# Substitutions in a minibinder against UPF0235 protein AUI53_06275

The target is the bacterial UPF0235 protein AUI53_06275.

Target sequence: MLEMQEKNGAVIVGVRVQPRASRNEIAGEWEGALRVRLQVPPVDDRANEALIEFLARILKISRSAVRILSGERSRTKRVELSGVMPQQVVALLVHEA

Starting binder sequence: SDEREALLFQLIDDVGIIVDKVVKEMRAKGLPLESKDIFKRVFARLSKKMRREFNEKQFAILIRYQISQLEERLAAQ

Computed backbone of the complex, before any changes:
Amino acid sequence: MLEMQEKNGAVIVGVRVQPRASRNEIAGEWEGALRVRLQVPPVDDRANEALIEFLARILKISRSAVRILSGERSRTKRVELSGVMPQQVVALLVHEA
Amino acid sequence: SDEREALLFQLIDDVGIIVDKVVKEMRAKGLPLESKDIFKRVFARLSKKMRREFNEKQFAILIRYQISQLEERLAAQ
């Protein structure tokens, strides 16, 4: 089940990144985290930039509204999404299922 | 598209209403509030139109989400 925390008009959610994918996509849920496949090499800087760009695009928010709070060097990250409601994140899972 | 997105958010709300109704009925009957039993009862109440518009994986996500929201509200009391 997707675990989300609401704080100060933002949603904080775990994200599990899978690099070297054929396309950028939401790939379901894994242990409370949103699984995200990215079409990038497994290089920390490029993966983080791609994650921010992808989430900003599919949620229709600015890149500055997507903030990696922890796990910058890990496949599992905590991400803050400003101006996003929990149901918008759930809709991503539903849309891609 | 904006229309499909609006339909999805309407469906999220509708599933929430069904979850609330199912739980109220189960509590009135003195039944334990087990998530898998709630899931079965909610899924059985989905309309044929809803089932045609979305697949079972999509419904499973929505029902589990709404059950978790209900559990949070009950824990906050």

All structures and binding outcomes here are computed predictions, with no experimental measurements behind them.

## Tyrosine 65 to histidine

Tyr65, on the binder's fourth helix, rests against the target's Val90. Which way does predicted affinity move with histidine in its place?

Downward, so the starting design remains the current lead. His65 still meets Val90, but the binder's Phe9 loses contact with the target's Ala91. A smaller, more polar ring is probably a poorer partner for the nonpolar valine.

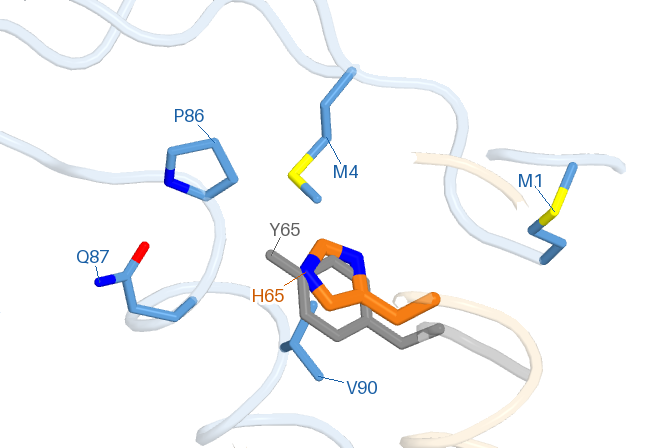
Tyrosine 65 to histidine, with the old side chain in gray, the new one in orange, and target residues Met1, Met4, Pro86, Gln87 and Val90 in blue. Dashes in these pictures mark polar contacts in a single prediction; some don't hold up in repeat predictions, and the text doesn't count them.

## Arginine 64 to lysine

The binder's Arg64, also on helix 4, only grazes the target's Met1. Would lysine be a gain or a loss for binding?

Neither one, by prediction, and the current lead stands. Lys64 grazes Met1 too, and the binder's Tyr65 now reaches that methionine. One long, positive side chain apparently serves about as well as the other.

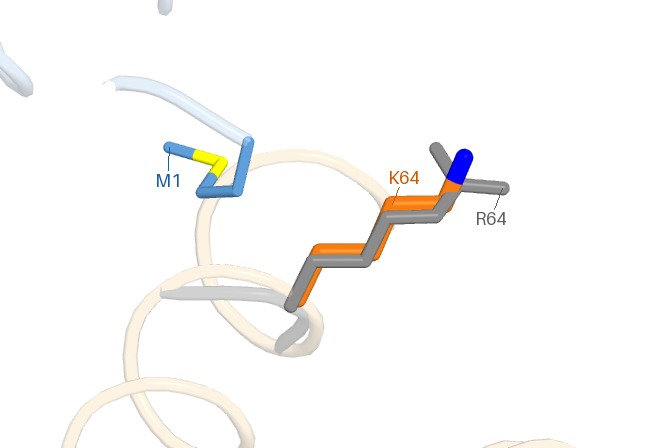
Arginine 64 to lysine, beside the target's Met1.

## Leucine 62 to tyrosine

Leu62, on binder helix 4, lies against the target's Val94. What is the verdict on tyrosine here?

Strongly detrimental in the prediction, so leucine stays. The variant has no reliable bound arrangement from which to read contacts. The bulky ring may not fit where this helix meets the target.

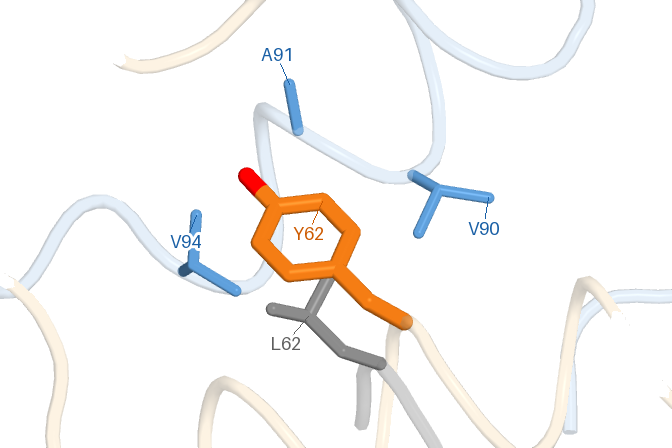
Leucine 62 to tyrosine, with the target's Val90, Ala91 and Val94.

## Phenylalanine 9 to tyrosine and isoleucine 61 to lysine

Phe9, on binder helix 1, contacts the target's Gln87, Gln88 and Ala91, while Ile61, on helix 4, sits against the target's Leu93 and Val94. What is the binding verdict on tyrosine at 9 together with lysine at 61?

Unfavorable: much weaker predicted binding, and neither substitution is kept. The binder cannot be placed on the target with confidence. Burying a lysine's charge against hydrophobic residues is a plausible cause, but the tyrosine's added hydroxyl could also contribute.

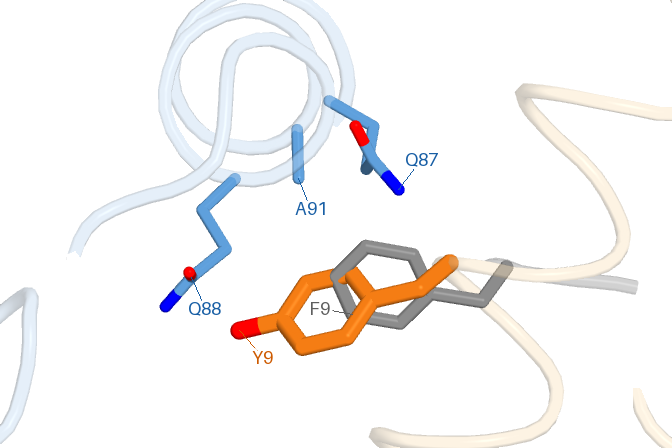
Phenylalanine 9 to tyrosine, with the target's Gln87, Gln88 and Ala91.

## Tyrosine 65 to phenylalanine

The binder's Tyr65 touches the target's Val90. Would phenylalanine, the same ring without the hydroxyl, be likely to compromise the binder's hold?

Unlikely; the hold is predicted to tighten, and this variant becomes the current lead. Phe65 keeps Val90 and adds the target's Met4, Pro86 and Gln87. Without a hydroxyl needing water or a hydrogen-bond partner, the ring probably settles more easily into this largely nonpolar patch, which also fits histidine's poor showing. Elsewhere, the binder's Lys57 meets the target's Ala97, and the binder's Glu72 comes close to another negative charge, the target's Glu6.

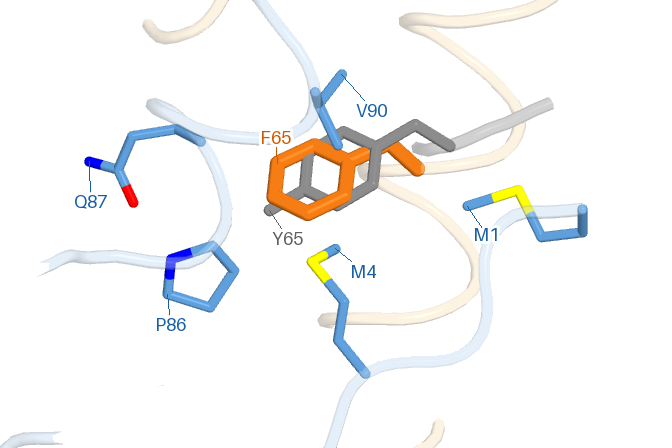
Tyrosine 65 to phenylalanine, among the target's Met1, Met4, Pro86, Gln87 and Val90.

## Isoleucine 61 to phenylalanine

The binder's Ile61 nestles against Leu93 and Val94 on the target's helix. In which direction does predicted affinity move with phenylalanine?

Sharply downward, and isoleucine is retained. No dependable model of the complex emerges. Both residues are hydrophobic, so the likely difficulty is shape: a broad, rigid ring may not fit the space that isoleucine fills.

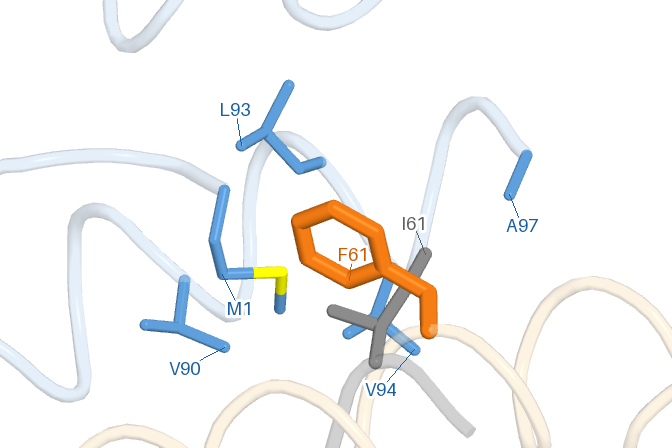
Isoleucine 61 to phenylalanine, with the target's Met1, Val90, Leu93, Val94 and Ala97.

## Lysine 24 to alanine

Lys24, on binder helix 1, makes no lasting contact with the target. Would trimming it to alanine be a gain or a loss?

Neither is predicted, and the current lead is unchanged. Ala24 also stays clear of the target, which probably explains the indifference. The contact between the binder's Lys57 and the target's Ala97 disappears at no evident cost.

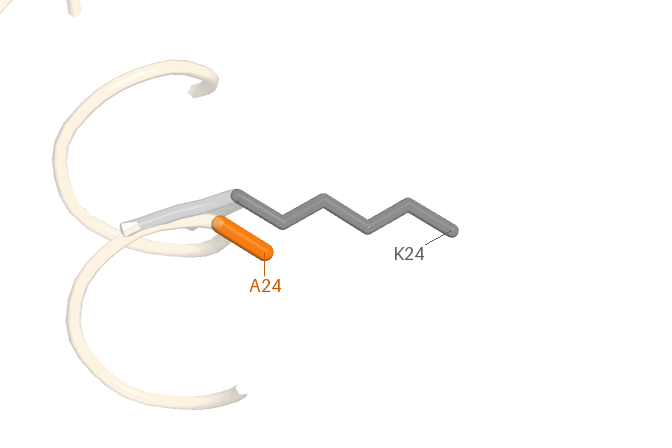
Lysine 24 to alanine, with no target residue near enough to draw.

## Leucine 8 to isoleucine

Leu8, on binder helix 1, leans on the target's Ala91 and Val94. The verdict on its isomer, isoleucine?

Beneficial for predicted binding, and Ile8 joins Phe65 in the current lead. It keeps both contacts and adds the target's His95. Branching closer to the backbone seems to present the same hydrophobic volume in a shape that better matches the target's helix.

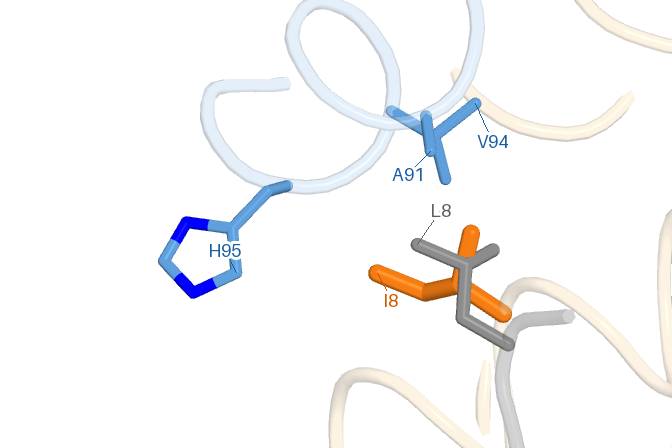
Leucine 8 to isoleucine, beside the target's Ala91, Val94 and His95.

## Arginine 52 to lysine

Arg52, on binder helix 3, has no consistent partner on the target. What is the binding verdict on lysine?

Indifferent: no real change is predicted, and arginine stays. Lys52 finds no partner either. Keeping the same charge outside the interface presumably alters little that the target encounters.

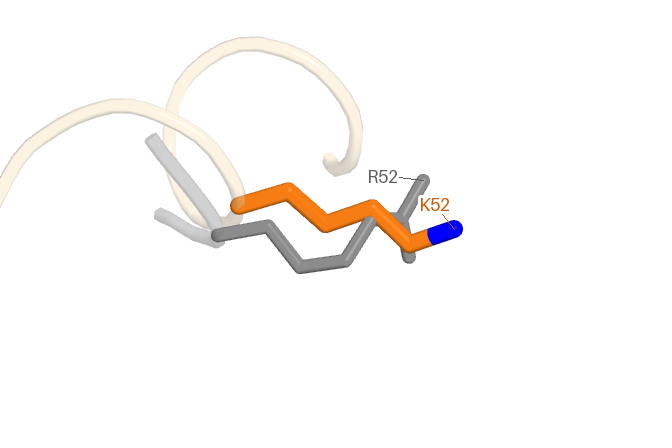
Arginine 52 to lysine, with no target residue within drawing range.

## Glutamine 58 to tryptophan and isoleucine 61 to glutamate

Gln58, on binder helix 4, hydrogen-bonds to the backbone of the target's Val94 and lies against both Val94 and Ala97. The binder's Ile61 touches the target's Leu93 and Val94. Would tryptophan at 58 with glutamate at 61 compromise the hold?

Yes, severely, according to the prediction, and the pair is dropped. The variant yields no trustworthy binding geometry. Tryptophan may disrupt the hydrogen bond, and glutamate would put a charge on a nonpolar surface, but their effects cannot be separated here.

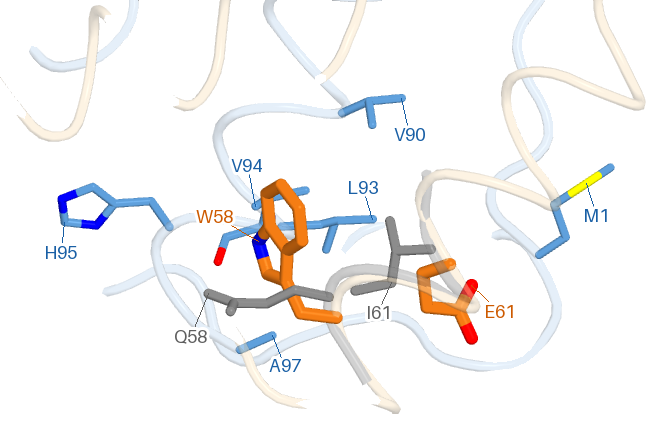
Glutamine 58 to tryptophan and isoleucine 61 to glutamate, overlaid on the current lead's pose near the target's Leu93, Val94, His95 and Ala97.

## Isoleucine 61 to valine and phenylalanine 65 to tyrosine

The binder's Ile61 covers the target's Leu93 and Val94, and one turn along, Phe65 meets the target's Met4, Pro86, Gln87 and Val90. Where does predicted affinity go with valine at 61 and tyrosine at 65?

Steeply downward, so the current lead holds. Val61 keeps both partners, while Tyr65 keeps all but Pro86. The earlier comparison of the two rings suggests that the hydroxyl carries a cost, and the shorter valine may fit more loosely. The contacts alone do not explain so large a drop.

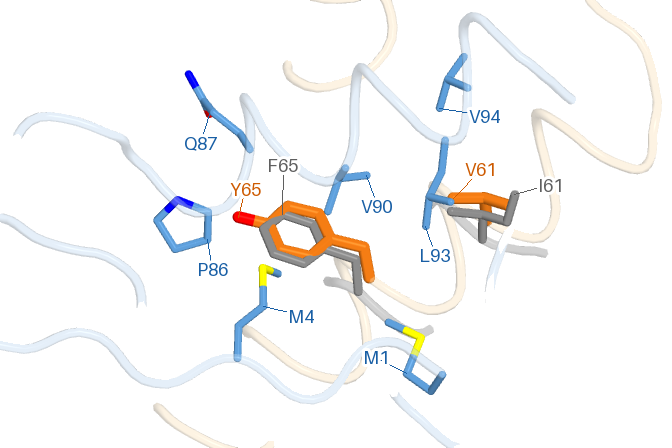
Isoleucine 61 to valine and phenylalanine 65 to tyrosine, with target residues including Met4, Pro86, Val90, Leu93 and Val94.

## Asparagine 55 to serine

Asn55, in a binder loop, hydrogen-bonds to the backbone of the target's Ala97. Is serine a gain or a loss?

Neither one in the computed binding, and asparagine remains. Ser55 makes no persistent contact, so the bond appears dispensable. At the very end of the target's chain, water may readily replace it.

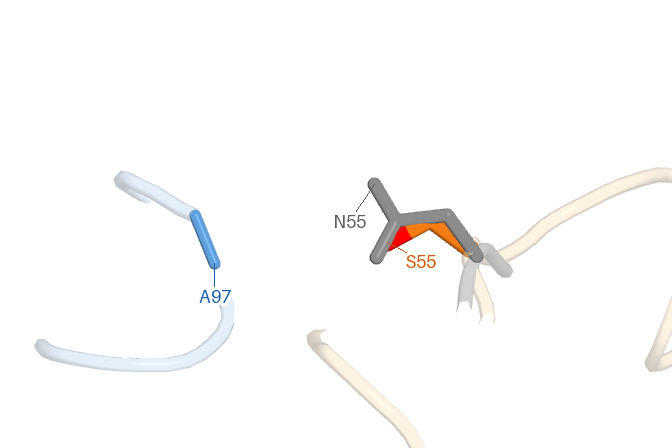
Asparagine 55 to serine, near the target's Ala97.

## Isoleucine 12 to asparagine

Ile12, on binder helix 1, rests on the target's Gln87 and Ala91. What is the verdict on a polar asparagine?

Neutral, as modelled, and the current lead keeps isoleucine. Asn12 only brushes Gln87 and no longer meets Ala91. This packing seems to contribute little, perhaps because it lies at the rim of the interface.

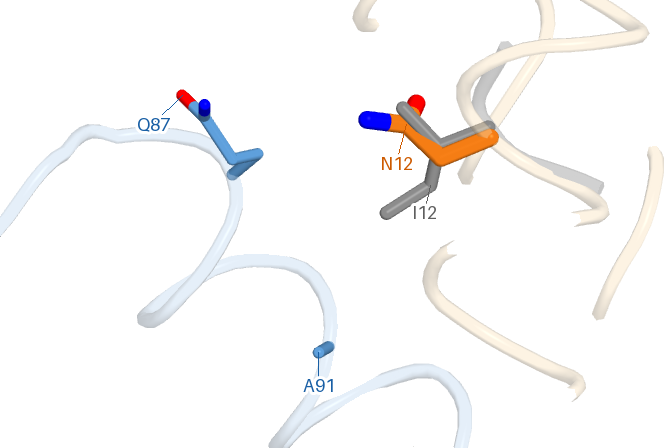
Isoleucine 12 to asparagine, with the target's Gln87 and Ala91.

## Glutamine 58 to isoleucine

The binder's Gln58 touches the target's Val94 and Ala97 and hydrogen-bonds to the Val94 backbone. What is the binding verdict on isoleucine?

Unfavorable: weaker binding is expected, so glutamine stays. Ile58 still touches Val94 but loses Ala97 and the hydrogen bond, which a hydrocarbon side chain cannot form. The binder's Ile61 also slips off Val94. These losses probably outweigh any relief from the binder's Glu72 moving away from the target's Glu6.

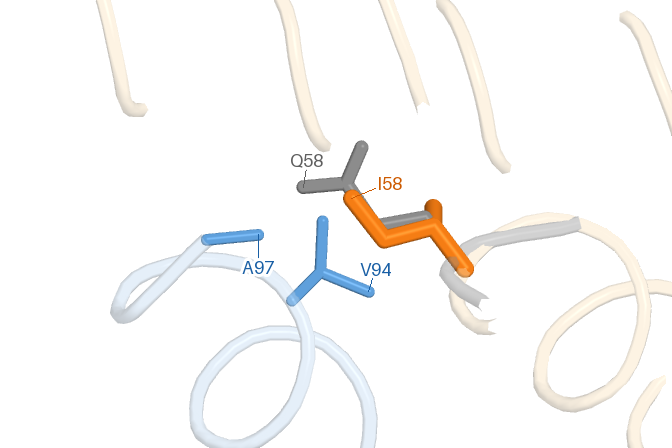
Glutamine 58 to isoleucine, beside the target's Val94 and Ala97.

## Glutamine 58 to glutamate

Glutamate has nearly the shape of the binder's Gln58, which bonds to the target's Val94 backbone and contacts Val94 and Ala97. Would this substitution be likely to compromise the hold?

Yes, the predicted hold is far weaker, and the variant is set aside. Glu58 retains only the packing against Val94. Glutamine's amide can donate a hydrogen bond to a backbone carbonyl, whereas a carboxylate cannot. A negative charge near that oxygen may explain why the loss is larger than with isoleucine.

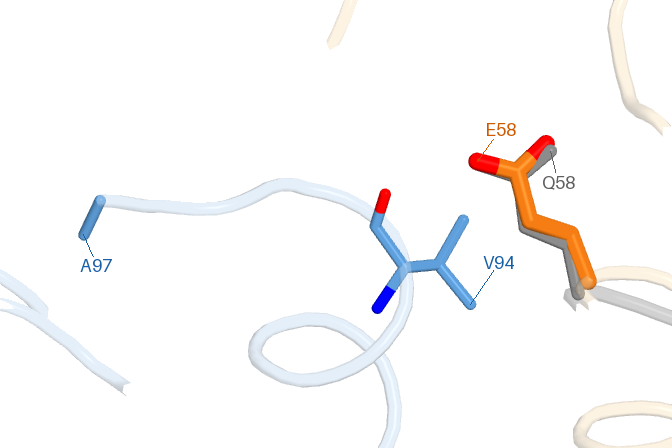
Glutamine 58 to glutamate, beside the target's Val94 and Ala97.

## Leucine 62 to valine and glutamate 72 to lysine

On binder helix 4, Leu62 contacts the target's Val94, and Glu72 sits near the like-charged Glu6 on a target strand. Which way does predicted affinity move with valine at 62 and lysine at 72?

Upward, and both substitutions enter the current lead. Lys72 hydrogen-bonds to the backbone of the target's Met4. Val62 only skims Val94, while Phe54, in a binder loop, now presses against that target residue. Trading charge repulsion for a hydrogen bond could help, as could the repacking around Val94, but neither substitution is tested alone.

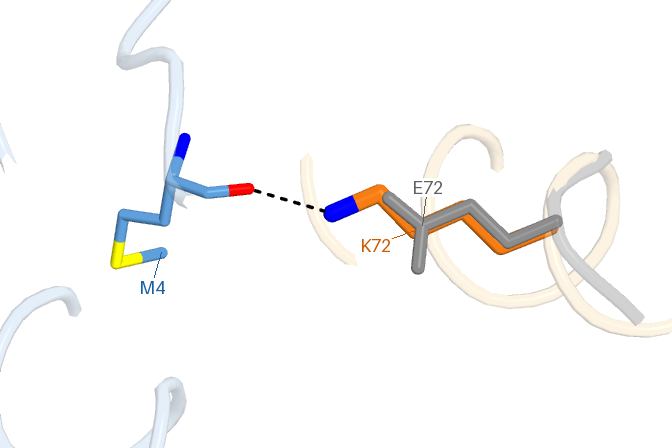
Glutamate 72 to lysine, beside the target's Met4.

## The final design and what this target wants

The best design overall carries leucine 8 to isoleucine, leucine 62 to valine, tyrosine 65 to phenylalanine and glutamate 72 to lysine. It is predicted to bind far better than the starting design, through a confidently modelled interface.

Final binder sequence: SDEREALIFQLIDDVGIIVDKVVKEMRAKGLPLESKDIFKRVFARLSKKMRREFNEKQFAIVIRFQISQLEKRLAAQ

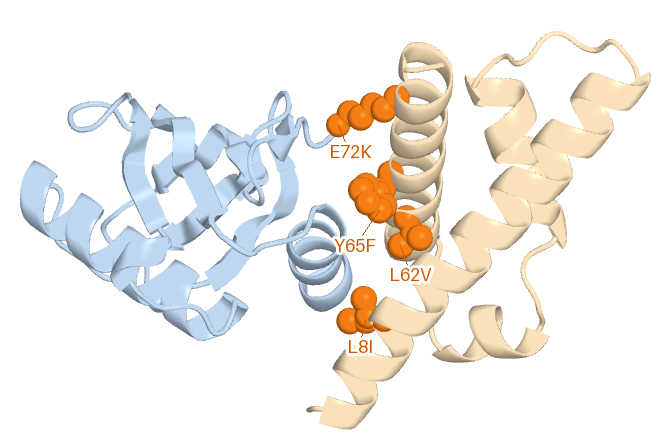
The whole final complex, with the target in pale blue, the binder in pale orange, and side chains that differ from the start as orange spheres.

The predictions favor closely fitted hydrophobic side chains along the target's helix from Pro86 to His95. On the binder, that means isoleucine at 8 and 61, both against the target's Val94, and phenylalanine at 65 against the target's Met4, Pro86, Gln87 and Val90. They also favor glutamine at binder position 58, with its hydrogen bond to the Val94 backbone, and valine at 62 paired with lysine at 72.

The binder's Phe9 and Phe54 add packing, and its Glu5 forms a salt bridge with the target's Lys60, though no variant isolates their worth. Binder positions 12, 24, 52, 55 and 64 tolerate the substitutions tried.

The predictions argue against aromatic bulk at 61 or 62, polar rings at 65, and a hydrocarbon or acidic side chain at 58. Charged or shorter residues at 61 also look risky, although that evidence comes only from paired substitutions.